The target is a response regulator from Calditrichota.

Target sequence: MRALIVEDNFTNRKILQRFLEDKFETDVAVDGLEAVAAFQEALNEGKPYNVIFLDIMMPNKDGMEVLRDIREYEEKRGIMGLDGVKIIMTSSLEGNHDILNAFKAGCEAYIVKPYNKQQIEARLAELGCDTVTV

Starting nanobody, numbered sequentially along the chain: DVQLVESGGGLVQPGGSLRLSCAASGDIFSILLMGWYRQAPGKQRELVATITNEGSIDYADSVKGRFTISRDNAKNTVYLQMNSLRPEDTAVYYCNAIIRRGSGIIARYWGQGTLVTVSS

Predicted structure:
Amino acid sequence: MRALIVEDNFTNRKILQRFLEDKFETDVAVDGLEAVAAFQEALNEGKPYNVIFLDIMMPNKDGMEVLRDIREYEEKRGIMGLDGVKIIMTSSLEGNHDILNAFKAGCEAYIVKPYNKQQIEARLAELGCDTVTV
Amino acid sequence: DVQLVESGGGLVQPGGSLRLSCAASGDIFSILLMGWYRQAPGKQRELVATITNEGSIDYADSVKGRFTISRDNAKNTVYLQMNSLRPEDTAVYYCNAIIRRGSGIIARYWGQGTLVTVSS
Repeated sequence: MRALIVEDNFTNRKILQRFLEDKFETDVAVDGLEAVAAFQEALNEGKPYNVIFLDIMMPNKDGMEVLRDIREYEEKRGIMGLDGVKIIMTSSLEGNHDILNAFKAGCEAYIVKPYNKQQIEARLAELGCDTVTV
Repeated sequence: DVQLVESGGGLVQPGGSLRLSCAASGDIFSILLMGWYRQAPGKQRELVATITNEGSIDYADSVKGRFTISRDNAKNTVYLQMNSLRPEDTAVYYCNAIIRRGSGIIARYWGQGTLVTVSS
């Protein structure tokens, strides 16, 4: 199982890596430009990510822009609907409008920071990402 | 532990009507949005209608004026009244909801689907 962690905060990146290390090979992107590049490279190499943890608030390209770009790239390659990479948004934003916009753009889950291991593990299990390729 | 259960599908003649229901149960702190998607054979799953907890409604262009979505918050239930049905409305209709659980995690959940067939 491969996971991409998109987070500009060093401490949050290390927390997520530690939570995932038992079950996932993890890569890191610290901004949205790195995230899109990593996603595209993994897909083109035939080793796509099973899940992406995507922070909304980032420099250069924010998480909402990344989410849209990933879904557009998948569409051009004929990857549609439930066949796309699982994207879990992470954010300090708790407003229903922000949350609903993320789901409209195509995420599978939204976790309000601070996150904990039990929340992440429970959601990965519900998405089928804890032991199997998606 | 969230479950969405649809009902109300079936066979109906063109021009007829059906009413779909979907009830949500389980570990629910709040339901931010409920709605309906549909998937015809060989096609992608597409949005039909959504309604937010605040009452904002969105319809696909293909169903505007024919379908009406409504919500009973006390029962955690969403309804889709489908009038003036056409053969192209034939699909499996899936309930969909965006739910905040007691843990605080927010996710999209799907029902099992209910078949609607519009045929002479």

Every structure and binding outcome here is a prediction from modelling, not a measurement.

Q: In round 1, how does a binder carrying R100V and A107G fare against the starting design, the first incumbent?

A: Likely on par. Both sit in CDR3. R100 only grazes target E94, N96 and I99, so valine gives up little. Glycine trades alanine's packing on target R123 for light contacts. Binder Y109 gains a hydrogen bond to target E126, while L32 loses target N96 and L100. The incumbent stays.

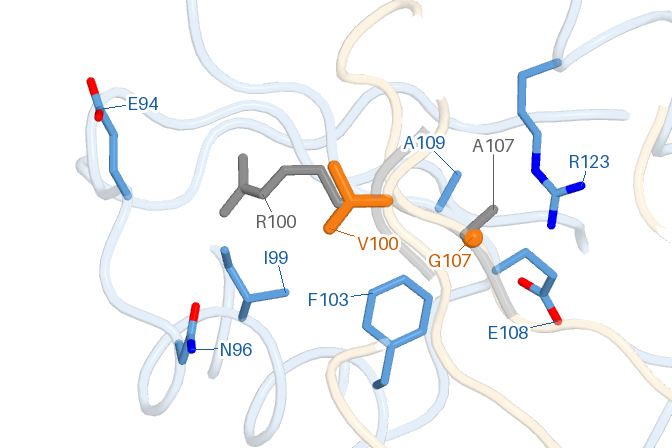
R100V and A107G near target N96, I99 and R123, with old side chains gray, new ones orange and target residues blue. Only one of the repeated predictions is pictured each time, with dashes for its possible hydrogen bonds; the description keeps to bonds found in a majority of the models.

Q: What happens to binding with L33V in CDR1 and S103T and I106V in CDR3?

A: Predicted binding decreases. V33 still meets target L100, but T103 replaces a backbone hydrogen bond to target Q119 with packing. The shorter V106 keeps its backbone bond to target Y110 yet stops packing against it. Either loss could matter.

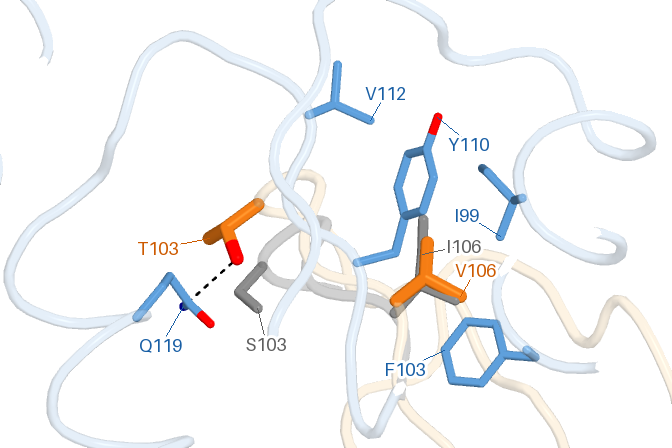
I106V and S103T with target I99, F103, Y110 and Q119.

Q: Does binding survive L32V, I98P and R108H intact?

A: No, it is predicted to weaken sharply, and the binder cannot be placed reliably. In the incumbent, L32 of CDR1 and I98 of CDR3 cover the target helix bearing L100. R108, also in CDR3, lies against target F103 and hydrogen-bonds to the backbones of target F103 and E108. Proline may also distort the loop, but the substitutions cannot be judged separately.

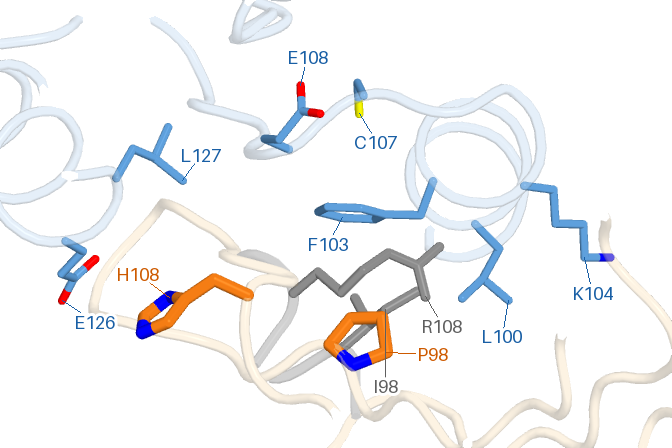
R108H and I98P with target L100, F103 and E108.

Q: Does binding rise after E54G and A107G?

A: No, the prediction stays flat. Position 54 in CDR2 has no lasting target contact with either residue. G107 again gives up packing on target R123, while binder R108 gains a backbone hydrogen bond to that residue, perhaps compensating. Neither substitution is kept.

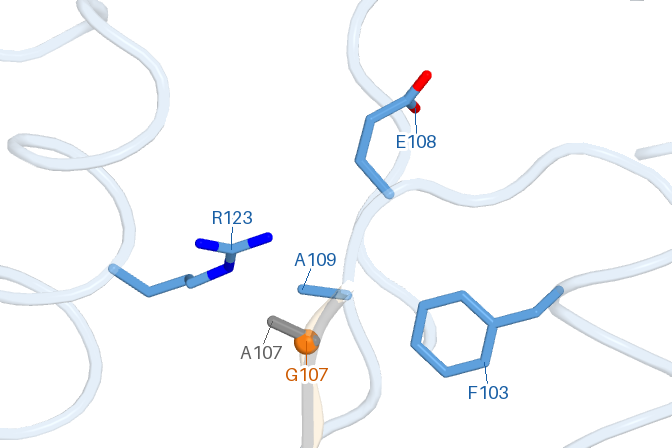
A107G with target F103, E108, A109 and R123.

Q: Is the binder improved by L33K, R100M and I106E?

A: It appears not; predicted binding is far worse, and no convincing complex forms. R100 offers little contact to lose, but L33 rests on target L100 and I106 nestles against target I99, F103 and Y110. Placing charges on these greasy surfaces is a plausible cause.

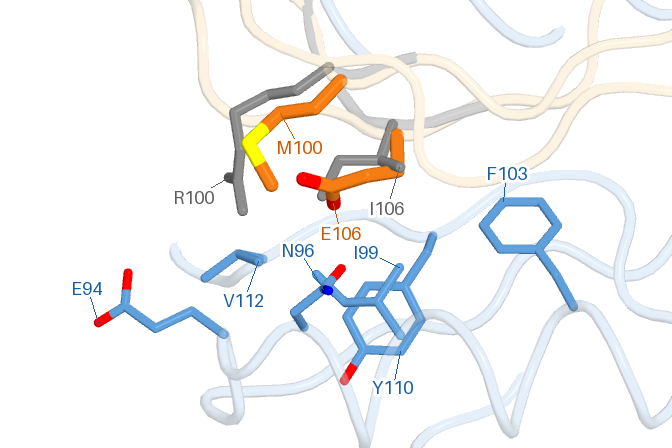
I106E and R100M with target N96, I99, F103 and Y110.

Q: How would T52W, A107Q and R108N compare with the incumbent?

A: Likely far worse, with no trustworthy docking. T52 in CDR2 only brushes target L100, and A107 sits against target R123, so larger residues may crowd these sites. Asparagine also lacks the reach that lets R108 lie along target F103.

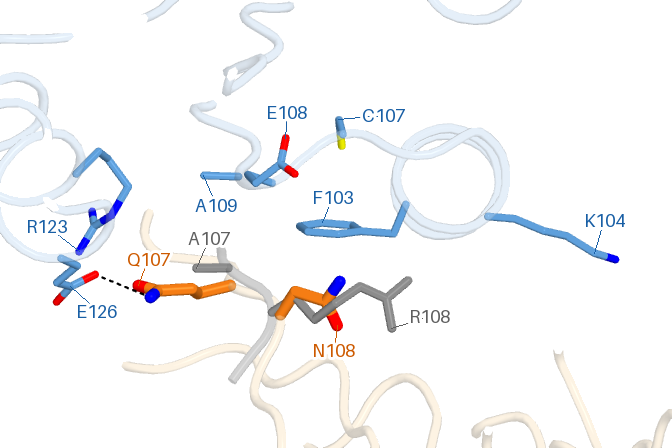
A107Q and R108N with target F103, E108 and R123.

Q: What follows from introducing L33I, I98A and Y109R?

A: Predicted binding drops steeply, and the binder's position becomes uncertain. Alanine removes most of the side chain that covers target L100 and F103, while I33 reshapes another contact with L100. Y109, at the end of CDR3, only skims target R123 and E126. Lost hydrophobic cover is a reasonable suspect.

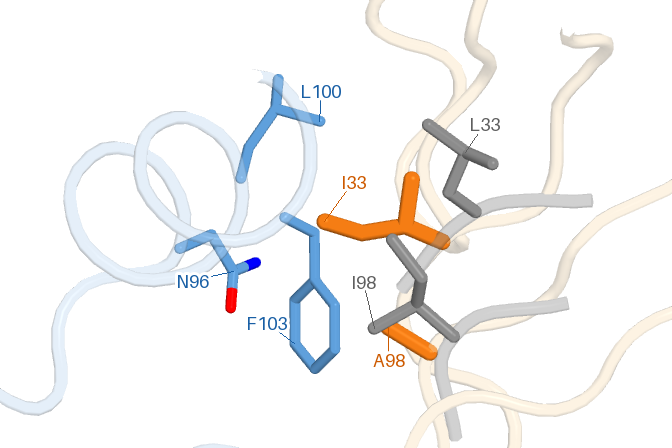
L33I and I98A with target N96, L100 and F103.

Q: Does binding hold up under R101G, S103K and Y109R, all in CDR3?

A: No, it weakens in the model, and the binder shifts. G101 loses the salt bridge to target E126, and K103 loses the backbone bond to target Q119. R109 takes over the bridge but brings positive charge near target R123. New bridges, from binder D58 to target K104 and binder R100 to target E94, apparently fail to compensate as packing on target I99 and R123 slips.

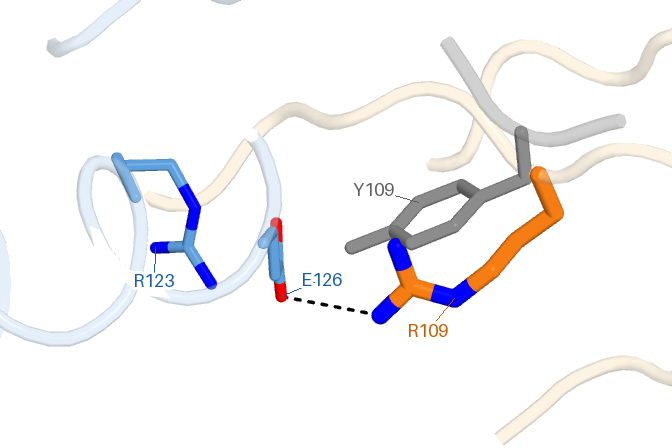
Y109R with target R123 and E126.

Q: Does binding go up after L33Q, D58E and S103N?

A: Yes, it is predicted to rise. In CDR2, E58 forms a salt bridge with target K104 that the incumbent's shorter aspartate does not. Q33 still packs on target L100, and N103 retains the backbone bond to target Q119. The bridge is the visible gain, though its share is not isolated. All three enter the new incumbent.

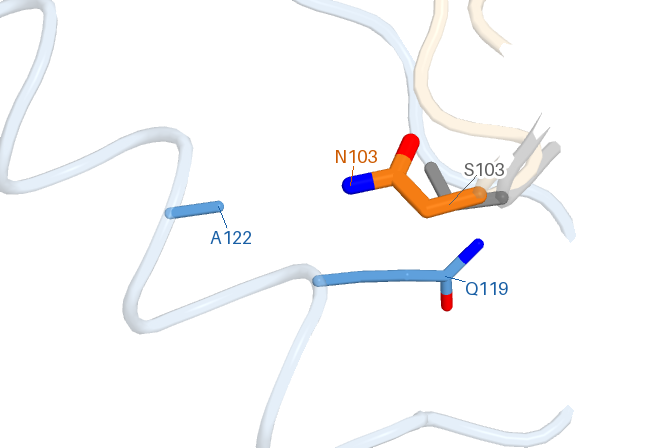
S103N with target Q119 and A122.

Q: Do I105V and A107G improve this new incumbent?

A: It appears so, by prediction. In CDR3, I105 packs only on target R123, whereas the smaller valine also reaches target I111 and Q119. G107 makes just glancing contacts. The pair may let the loop settle closer; A107G brought no net gain with its earlier partners. Both are carried forward.

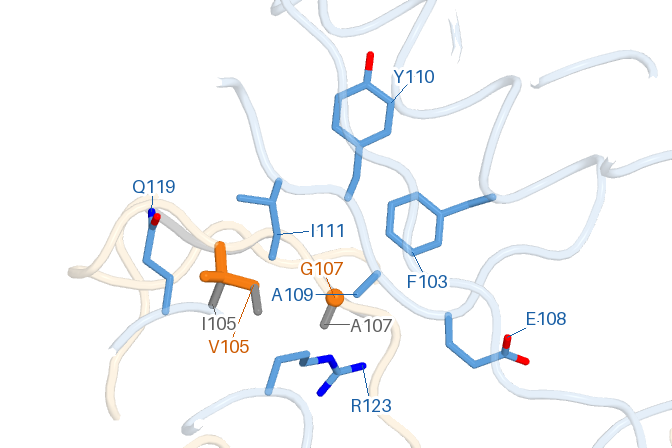
I105V and A107G with target I111, Q119 and R123.

Q: Were the binder to carry V105N and G107H, how would it fare?

A: Likely much worse. N105 hydrogen-bonds to target R123 and H107 to target E126, but position 105 no longer packs on target I111 and Q119. The added polar bonds seem a poor exchange for the fit of small residues.

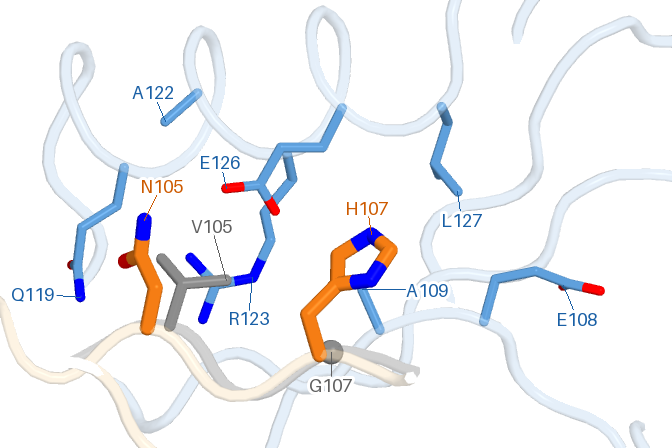
V105N and G107H with target Q119, R123 and E126.

Q: What do I106L and Y109A do to binding?

A: Binding is expected to decrease. Leucine keeps isoleucine's contacts, but alanine removes the hydrogen bond that Y109 now makes to target E126. Binder R101 also nears the like-charged target R123, and L32 loses target I99. New hydrogen bonds elsewhere apparently do not make up the difference.

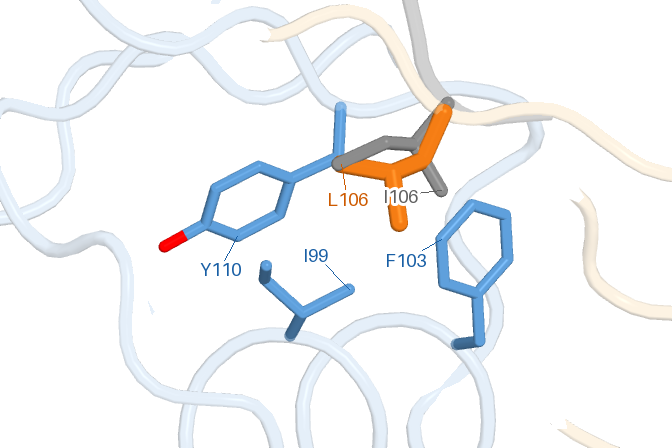
I106L with target I99, F103 and Y110.

Q: Does binding come through R101M and I106D intact?

A: No, the model shows a large loss. Neutral methionine cannot keep the salt bridge to target E126. D106 retains the backbone bond to target Y110 but loses packing there, and puts a charge against target I99 and F103. Both changes plausibly hurt.

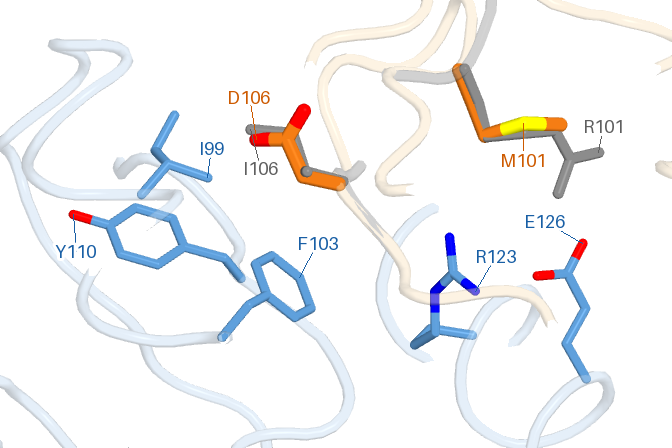
I106D and R101M with target I99, F103, Y110 and E126.

Q: Does binding increase after Q33Y and I106L?

A: No, it is predicted to fall. Y33 still meets target L100 and L106 keeps the same partners, yet binder I98 loses target L100 and E58 loses its bridge to target K104. The bulky tyrosine may displace these contacts, although leucine, present in both weaker variants that test it, could contribute.

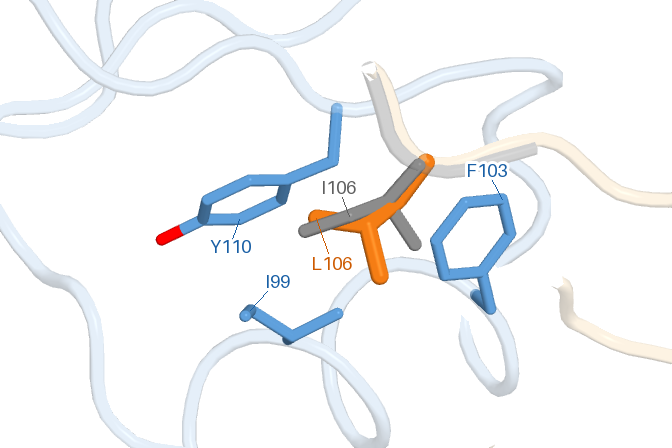
I106L with target I99, F103 and Y110.

Q: Is the binder improved by E54G and G102S?

A: It appears so; predicted binding rises. Neither position 54 in CDR2 nor 102 in CDR3 holds a steady target contact before or after, so the contacts do not explain the gain. Both substitutions are kept.

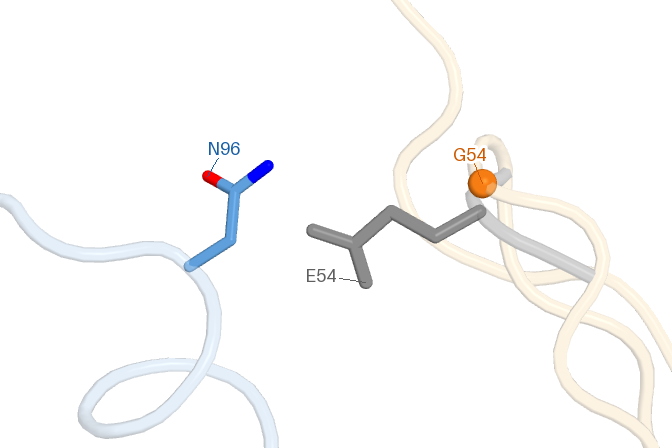
E54G with target N96.

This last incumbent is the best design overall. It carries L33Q, E54G, D58E, G102S, S103N, I105V and A107G, has a confidently modelled interface, and is predicted to bind far better than the start.

Final sequence: DVQLVESGGGLVQPGGSLRLSCAASGDIFSILQMGWYRQAPGKQRELVATITNGGSIEYADSVKGRFTISRDNAKNTVYLQMNSLRPEDTAVYYCNAIIRRSNGVIGRYWGQGTLVTVSS

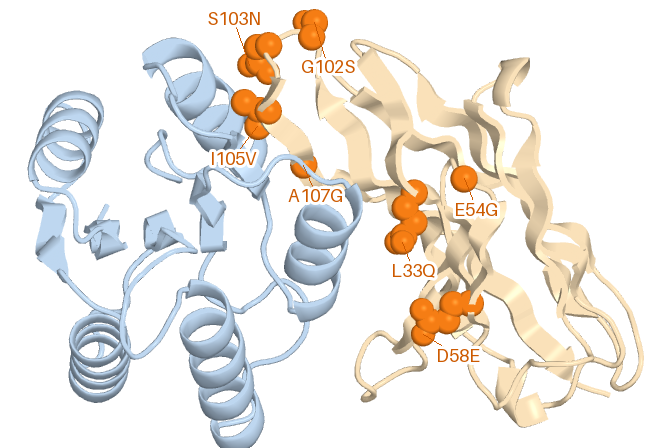
The final complex, with the target pale blue, the binder pale orange and side chains that differ from the start as orange spheres.

The predictions favor hydrophobic cover of the target's I99, L100 and F103, supplied by binder L32, I98 and I106. Isoleucine is the preferred residue at 106, whose backbone pairs with the target strand at Y110. Binder R108 adds a long side chain along target F103 and a backbone bond to target E108. Small residues, V105 and G107, suit the surface around target I111 and R123, and glutamine is accommodated at binder position 33.

Around this core, the models favor complementary charges, binder E58 for target K104 and R101 for target E126, along with hydrogen bonds from binder Y109 to target R123 and E126 and from N103 to target Q119. They disfavor designs with a charge at binder position 106, bulk at 107, or shorter side chains at 98 and 108, although each was tried only alongside other substitutions.